# Fitting a minibinder to a phosphoribosyltransferase domain

How does a small protein cover an oily surface that has charges along its rim? Burying nonpolar side chains is favorable, but stripping water from a charge is costly unless it finds a partner. That is the problem at this largely helical site on a phosphoribosyltransferase domain-containing protein from the Microgenomates group. All structures and binding effects described here are computed, and none is measured.

Target sequence: MGLWEEEQICPACRRASRYGLKHKYCHEPYGLDGLICLWAYEGLAQKIIKKAKYKHHFDFLSALLVHSSWFTVRPEFGYFLKFLETKPVIVPVPLHPKRLRERGFNQALIISKIFSQIWHLELNDCLMRVKDTGHQVGRTRSERLLALENAFDITPRPPLDPRGGANILLVDDVWTTGATMNECCKTLKKAGVKEVWGLVLAR

Starting binder, 73 residues: MSESIAEVIEKFLGDSNDEELRKEFREAAEKLDDKTILKIALEAFVKFADTGEFDPKEFFKSIVESMKKELEQ

The predicted pose of the binder on its target:
């Protein structure tokens, strides 16, 4: 069973982008400026993400997956590393309250804490899901995007830069269609943030 | 300097185990590359996740046993 590094893509069109940058010709209002994917969502990475039921399982396994992805230099991280030099605030993608009650933890928050410690970045858990979007299974991409419209809000005044223009690192465990992360990014950009990169364990 | 895979494993699992088992772990880890140690730890977790219980002490023992078996080959 394998553990495979993932190819980087443009978050707007989902086609190859060596450094994870949004292509200059892909204009999407309020969209992600870049995306980094650590692992292919298959083999061990997929099993670990699916099988980790308890917070302590995911704490350990996400620590292993995150630390191992940064032991070797990966050239495709070059622009992302320059983005990190701007000291972005880490924001986890929120889990729906029903899913949070069932699971007992938000995987994105655990991953966000690890990166906050590794890179000494502020973590702000400021997004909340305010709309029950139902199950996404069986929906087209267009139907998923419509269901997520206005699904997120920013909690009462997080410690973001009061002048606006903060850079954001938006973190989740898995990228599938990108619909959830794109809507989170839209919410943040409408609130006045500057650049937003996404970071996921697996795609 | 970033943490090694072995340091992460011991940090999460080793504190609840006796010092002799931790010494065996470190000795085995010195003889294996990080990629092999990572794969052993992840595969051991997949097995333990299927049982529905997670005992850090038994999990750490399982990792050490698998590392020692790898070194015998």
């Amino acid at each position: 069973m394998g553990l495979w590094e993932e190819e980087q893509i443009c978050p707007a069109c989902r086609r190859a982008s060596r450094y994870g940058l949004k292509h200059k010709y892909c204009h999407e209002p309020y969209g992600l400026d870049g995306l980094i994917c650590l692992w292919a969502y298959e083999g061990l990475a997929q099993k670990i993400i699916k099988k980790a039921k308890y917070k302590h399982h995911f704490d350990f396994l996400s620590a292993l997956l995150v630390h191992s992805s940064w032991f070797t230099v990966r050239p495709e991280f070059g622009y992302f590393l320059k983005f990190l030099e701007t000291k972005p605030v880490i924001v986890p993608v929120p889990l729906h309250p029903k899913r949070l009650r069932e699971r007992g933890f938000n995987q994105a928050l655990i991953i966000s804490k690890i990166f906050s410690q590794i890179w000494h970045l502020e973590l702000n858990d400021c997004l909340m899901r305010v709309k029950d979007t139902g199950h996404q299974v069986g929906r087209t991409r267009s139907e998923r995007l419509l269901a997520l419209e206005n699904a997120f809000d920013i909690t009462p005044r997080p410690p973001l830069d009061p002048r606006g223009g903060a850079n954001i690192l938006l973190v989740d465990d898995v990228w599938t269609t990108g619909a959830t992360m794109n809507e989170c990014c839209k919410t943040l950009k409408k609130a006045g943030v500057k650049e937003v990169w996404g970071l996921v364990l697996a795609r | 300097m970033s943490e090694s895979i072995a340091e992460v494993i011991e940090k999460f699992l080793g504190d609840s185990n006796d010092e002799e088992l931790r010494k065996e772990f470190r000795e085995a880890a010195e003889k294996l590359d990080d990629k092999t140690i990572l794969k052993i730890a992840l595969e051991a977790f997949v097995k333990f996740a299927d049982t529905g219980e997670f005992d850090p002490k038994e999990f750490f023992k399982s990792i050490v046993e698998s590392m020692k078996k790898e070194l015998e080959q």

The starting binder lays helices 1 and 3 across target Ile48, Phe60, Leu61 and Leu64, with target Lys47 and Lys51 at one edge. Each round makes substitutions in the binder and compares the result with the current lead, initially this starting design.

## Round 1: What does Val8→Trp/Asp50→Gln do?

Predicted affinity falls sharply. In the lead, binder Val8 rests against target Ala63, Leu64 and His67, while binder Asp50 forms a salt bridge with target Lys51. The variant has no reliable placement on the target. Tryptophan may be too bulky and glutamine lacks the charge, but the two effects cannot be separated.

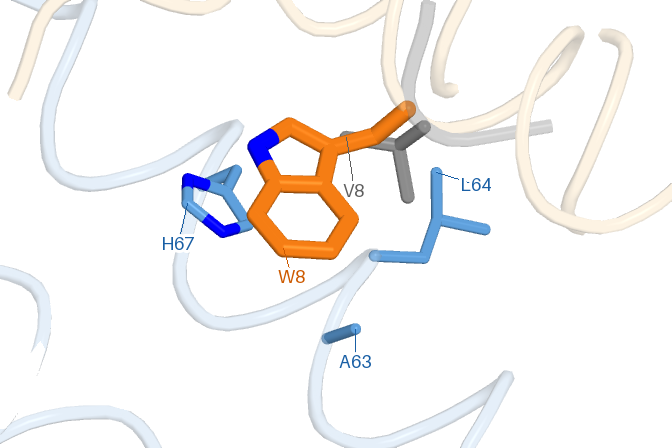
Val8→Trp is shown beside target Ala63, Leu64 and His67, with the old side chain gray, the new one orange and target residues blue. Each close-up shows one of several predicted models, with close polar atoms joined by dashes; a bond that most other predictions lack is treated as absent in the text.

## Round 2: How does Ile5→Asp/Lys39→Met fare?

Predicted affinity holds about level, and the lead stays. Binder Asp5 meets target Leu64 and Ser68 just as isoleucine does, so this spot may be exposed enough to tolerate a charge. Binder Met39 settles against target Leu3 and Leu44, where lysine only grazes target Met1 and Leu44, with no net gain.

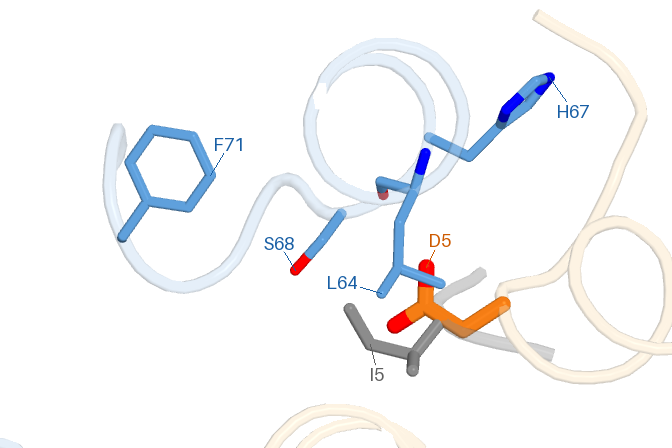
Ile5→Asp is shown with target Leu64, His67, Ser68 and Phe71.

## Round 3: What follows from Ala41→Val/Leu42→Glu?

The variant is less likely to bind, by the model. Binder Leu42 normally lies among target Leu44, Ile48 and Leu64, and binder Ala41 just brushes that last leucine. No dependable complex emerges after the change. Burying a carboxylate among oily residues is a plausible cause, though the larger valine could also interfere.

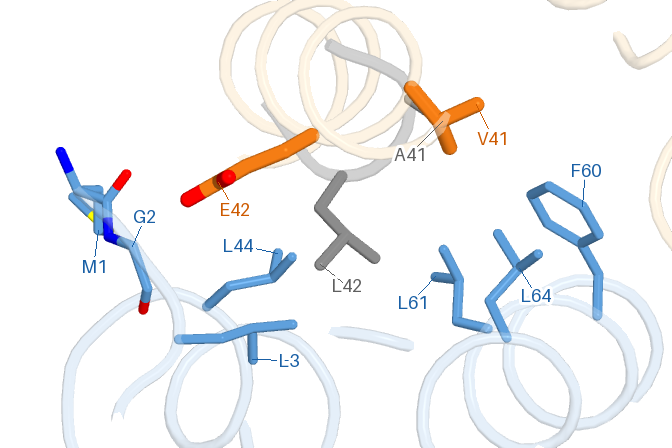
Leu42→Glu and Ala41→Val appear with target residues including Leu3, Leu44, Phe60 and Leu64.

## Round 4: Where does Glu3→Arg/Val8→Phe/Phe12→Leu take the design?

Predicted affinity falls. In the lead, binder Glu3 and Val8 both touch target His67, and binder Phe12 spans target Asp59, Phe60 and Ala63. The variant's position is too uncertain to read new contacts. An aromatic ring at binder position 8 is again a suspect, but only one of three.

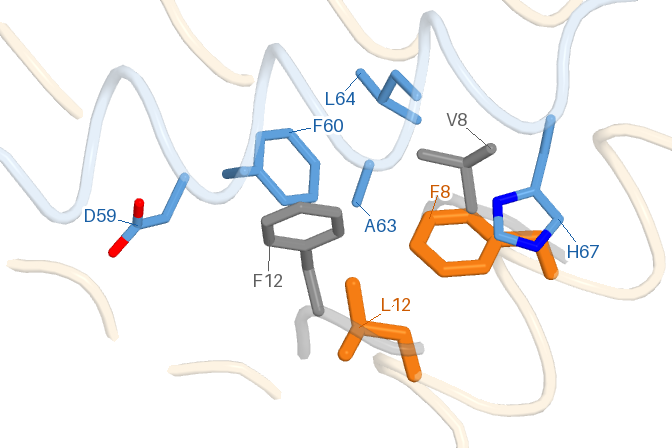
Val8→Phe and Phe12→Leu are drawn near target Asp59, Phe60, Ala63, Leu64 and His67.

## Round 5: What happens with Ile5→Leu/Val46→Gln?

By the model, binding becomes less likely. Binder Leu5 only skims target Leu64 and Ser68, where isoleucine sits snugly. Binder Gln46 gives up valine's fit against target Lys47 and Lys51 for glancing contacts, and binder Leu42 loses target Ile48. The interface seems to loosen at both ends.

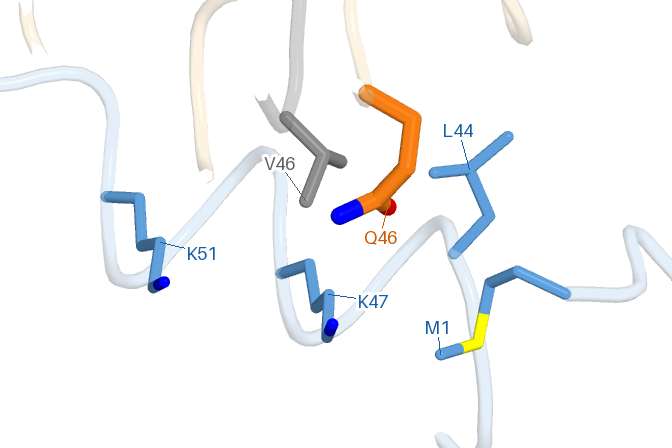
Val46→Gln is shown with target Met1, Leu44, Lys47 and Lys51.

## Round 6: What is the effect of Ile5→Met/Phe12→Ala?

Predicted affinity is essentially unchanged, so the lead stands. Binder Met5 preserves the contacts with target Leu64 and Ser68. Binder Ala12 retains target Phe60 but cannot reach Asp59 or Ala63. New contacts along binder helix 3, including Leu38 with target Trp39, may offset the missing ring.

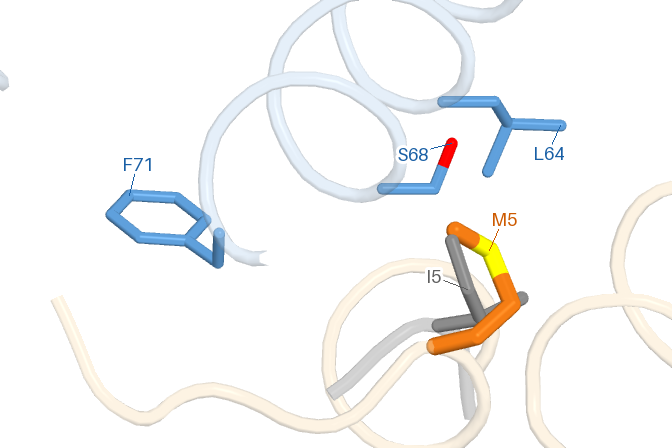
Ile5→Met appears beside target Leu64, Ser68 and Phe71.

## Round 7: How does the model judge Ser4→Thr/Phe12→Glu/Val46→Asp?

Predicted affinity drops. Binder Asp46 forms salt bridges with target Lys47 and Lys51, which looks favorable. Binder Glu12, however, replaces a ring with an acid and loses contact with target Asp59, perhaps through repulsion. Binder position 4 makes no lasting contact either way. One helpful substitution could be hidden by a harmful one here.

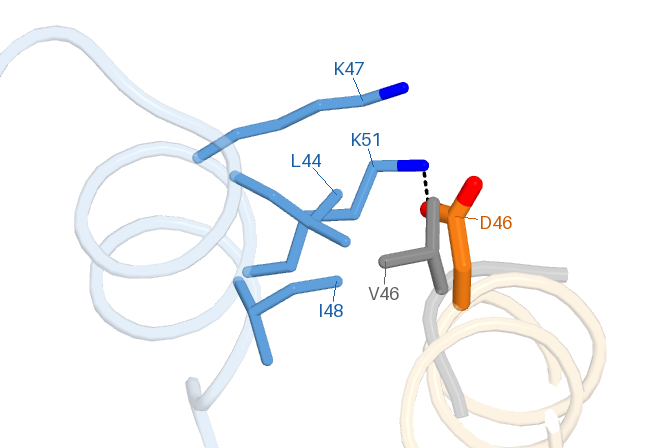
Val46→Asp is drawn with target Leu44, Lys47, Ile48 and Lys51.

## Round 8: What comes of Ile5→Met/Phe45→Leu/Val46→Asp?

Predicted affinity rises, and this becomes the current lead. Binder Asp46 again pairs with both target lysines and adds a backbone hydrogen bond with Lys51. Binder Leu45 keeps phenylalanine's contacts with target His57 and Leu61 while trading Ala52 for Ile48 and Phe60. Binder Met5 now reaches target Phe71, and binder Met1 finds target Ile118 and Trp119. Charge pairing and a closer nonpolar fit may both contribute.

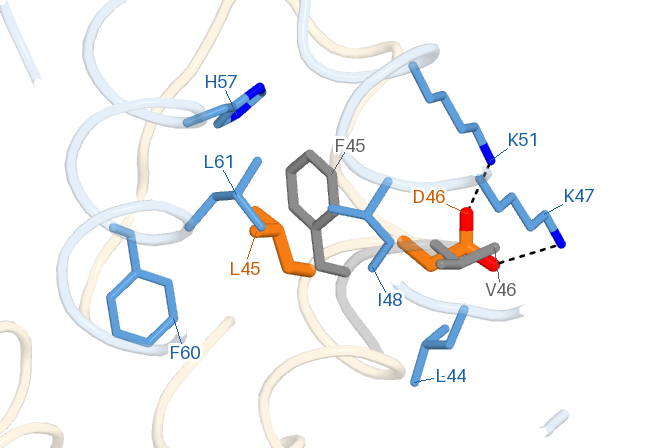
Phe45→Leu and Val46→Asp are shown among target Lys47, Ile48, Lys51, His57, Phe60 and Leu61.

## Round 9: What does Val8→Tyr/Asp50→Gln/Gly52→Met do?

The variant is far less likely to bind, by the model, and finds no trustworthy placement. As in round 1, a ring replaces binder Val8 beside target Ala63 and His67, and the acid paired with target Lys51 disappears. Binder Gly52, which brushes target Tyr54 and His56, may also give its loop flexibility that methionine cannot.

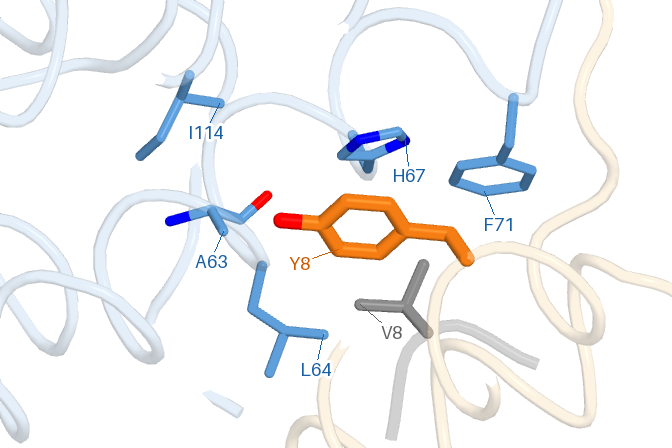
Val8→Tyr appears with target residues including Ala63, Leu64 and His67.

## Round 10: How does Phe54→Tyr/Phe59→Met fare?

The model makes binding more likely, and both substitutions enter the lead. Binder Tyr54 stays against target His56 but leaves target Phe60. Binder Met59 takes up contact with that phenylalanine, whereas the old ring meets target His57, and binder Ile9 gains it too. Flexible methionine may let this region settle better, though neither substitution is tested alone.

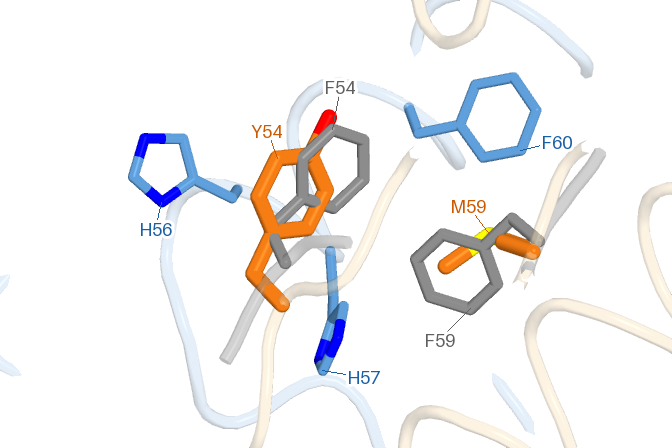
Phe54→Tyr and Phe59→Met are drawn beside target His56, His57 and Phe60.

## Round 11: What follows from Phe12→Val/Asp34→Tyr?

Predicted affinity declines. Binder Val12 keeps only target Phe60 from the patch the ring covers. Binder Tyr34 hydrogen-bonds to target Glu5 and lies against Ser68 and Trp70, but binder positions 34 and 5 both lose target Phe71. The new contacts apparently do not repay the old ones.

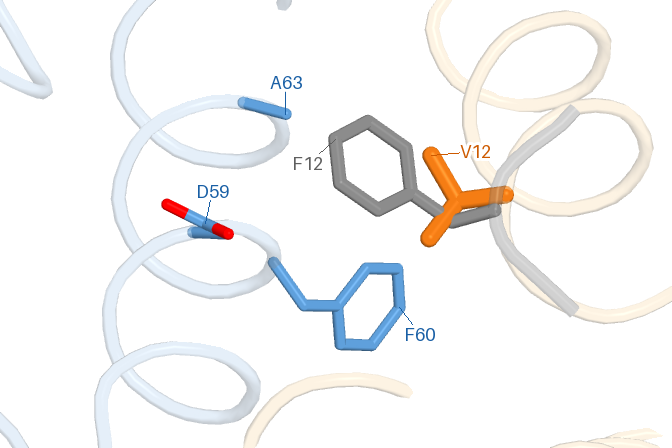
Phe12→Val is shown with target Asp59, Phe60 and Ala63.

## Round 12: What happens with Asp34→Glu/Lys39→Asp?

Predicted affinity barely moves, and the lead is kept. Binder Glu34 preserves both aspartate's charge and its contact with target Phe71. Binder Asp39 loses lysine's hydrogen bond to the backbone of target Met1, which suggests that this bond and the positive charge matter little.

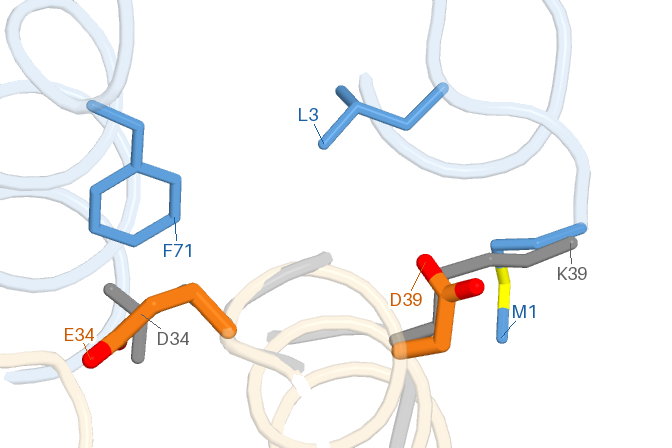
Asp34→Glu and Lys39→Asp appear with target Met1, Leu3 and Phe71.

## Round 13: What is the effect of Phe12→Asn/Leu38→Tyr?

Predicted affinity plunges. Binder Leu38 nestles among target Leu3, Trp39, Leu64 and Ser68, whereas tyrosine keeps only the serine. Nearby, binder Leu42 loses target Ile48 and Leu65, and binder Asn12 retains just target Phe60. The rigid tyrosine may disturb the oily center, with the polar asparagine possibly adding to the cost.

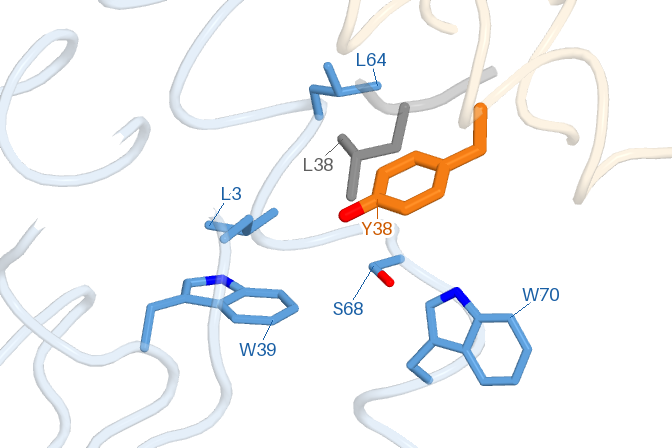
Leu38→Tyr is drawn among target Leu3, Trp39, Leu64, Ser68 and Trp70.

## Round 14: What comes of Lys39→Leu/Phe60→Met?

Predicted affinity climbs, giving a new lead with both substitutions. Binder Leu39 exchanges the hydrogen bond to target Met1 for nonpolar contact with target Leu3. Binder position 60 has no persistent target contact before or after, so any effect there is probably indirect. Since Met39 also reaches that leucine in round 2 without a gain, the contacts do not fully explain this result.

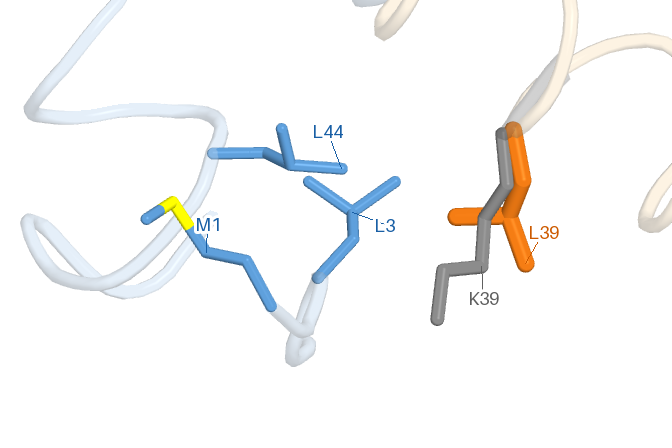
Lys39→Leu is shown beside target Met1, Leu3 and Leu44.

## Round 15: How does the model judge Leu45→Trp/Tyr54→Leu?

It finds the variant less likely to bind. Binder Trp45 keeps leucine's partners and adds target Lys51 and Ala52, while binder Leu54 moves from target His56 to His57. Farther away, binder Met5 and Asp34 lose target Phe71. The large ring may tilt the binder, so touching more residues locally need not help overall.

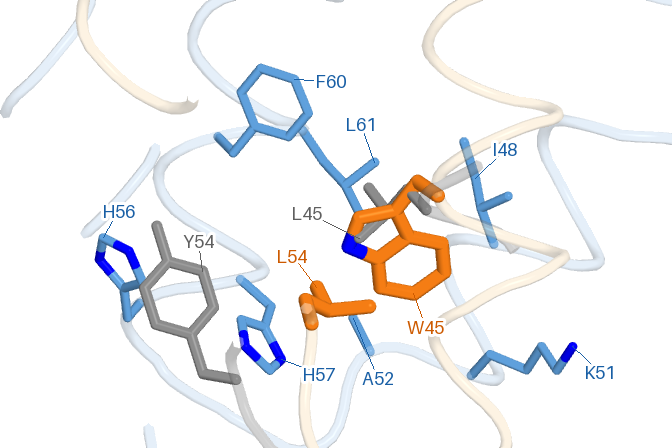
Leu45→Trp and Tyr54→Leu appear with target residues including Ile48, Lys51, His56, His57 and Phe60.

## Round 16: Where does Phe12→Ala/Leu45→Phe/Glu72→Ala take the design?

Predicted affinity goes down. Binder Phe45 adds target Ala52 to leucine's contacts, binder Ala12 gives up target Asp59 and Ala63, and binder Ile9 loses target Phe60. Binder position 72 has no stable contact. Ala12 is tolerated in round 6, so either its cost depends on context or the other substitutions are responsible.

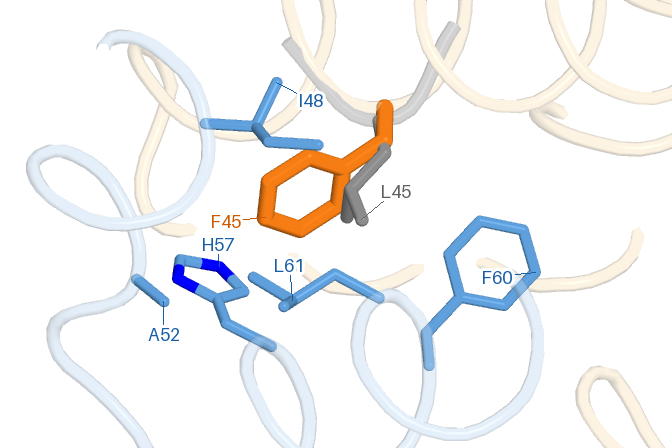
Leu45→Phe is drawn with target Ile48, Ala52, His57, Phe60 and Leu61.

## Round 17: What does Leu13→Glu/Asp34→Leu/Glu43→Val do?

Binding is less likely, by the model. Binder Glu13 abandons leucine's contact with target Phe60, binder Leu34 moves from target Phe71 to His67 and Ser68, and binder Val43 loses target Leu44. The whole binder shifts, pulling its Met1 away from target Ile118 and Trp119. A charge may suit the aromatic patch poorly, but the movement obscures individual causes.

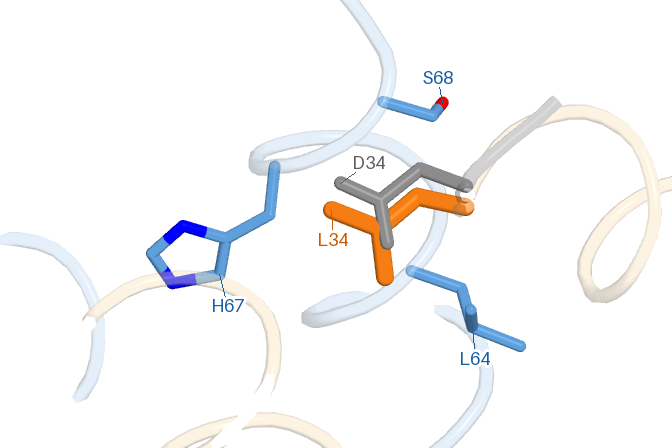
Asp34→Leu is shown near target Leu64, His67 and Ser68, with the old binder laid onto the new pose.

## Round 18: How does Val8→Thr/Lys11→Ser fare?

Predicted affinity falls. Binder Thr8 resembles valine in shape but swaps a methyl for a hydroxyl, keeping target Ala63 and losing His67. That hints at a preference for a nonpolar group. Binder position 11 has no regular target contact, although serine could weaken the helix.

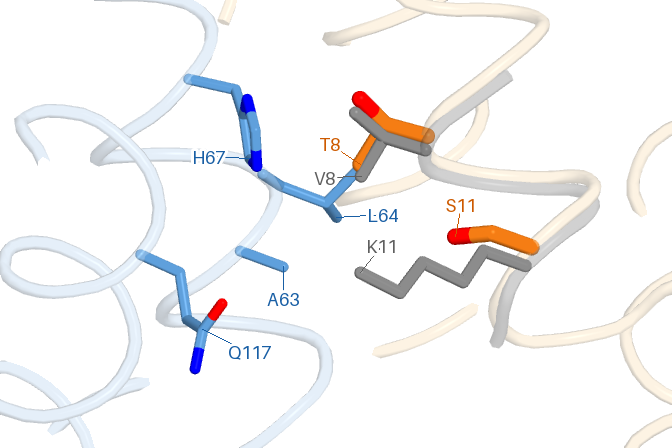
Val8→Thr and Lys11→Ser appear with target Ala63, Leu64, His67 and Gln117.

## What this target wants

The best design is the lead from round 14, carrying Ile5→Met/Lys39→Leu/Phe45→Leu/Val46→Asp/Phe54→Tyr/Phe59→Met/Phe60→Met. Its interface is confidently modelled, and its predicted affinity is far above the starting design's.

Final binder: MSESMAEVIEKFLGDSNDEELRKEFREAAEKLDDKTILLIALEALDKFADTGEYDPKEMMKSIVESMKKELEQ

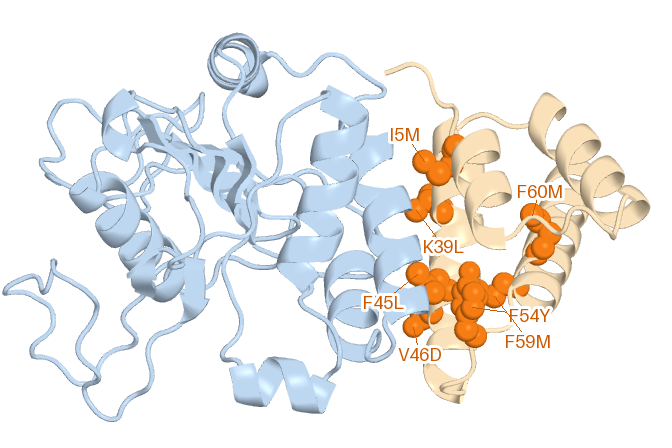
The whole final complex is shown with the target pale blue, the binder pale orange and the side chains that differ from the start as orange spheres.

The predictions favor a nonpolar center of moderate bulk. Leucines at binder positions 38, 42 and 45 cover target Leu3, Ile48, Phe60, Leu61 and Leu64, while binder Ile9, Phe12 and Leu13 gather around target Phe60. Small, nonpolar Val8 suits the surface at target Ala63 and His67.

At the rim, they favor acids at binder positions 46 and 50, facing target Lys47 and Lys51. Binder Met5 and an acid at 34 maintain contact with target Phe71. Binder Leu39, Tyr54, Met59 and Met60 belong to favored combinations, though their separate contributions are unknown.

The predictions argue against aromatic rings at binder positions 8 and 38, tryptophan at 45, acids at 12, 13 or 42, and removing the charge at 50. Replacing binder Phe12 never accompanies a predicted gain. Because every round combines substitutions, these preferences remain inferences.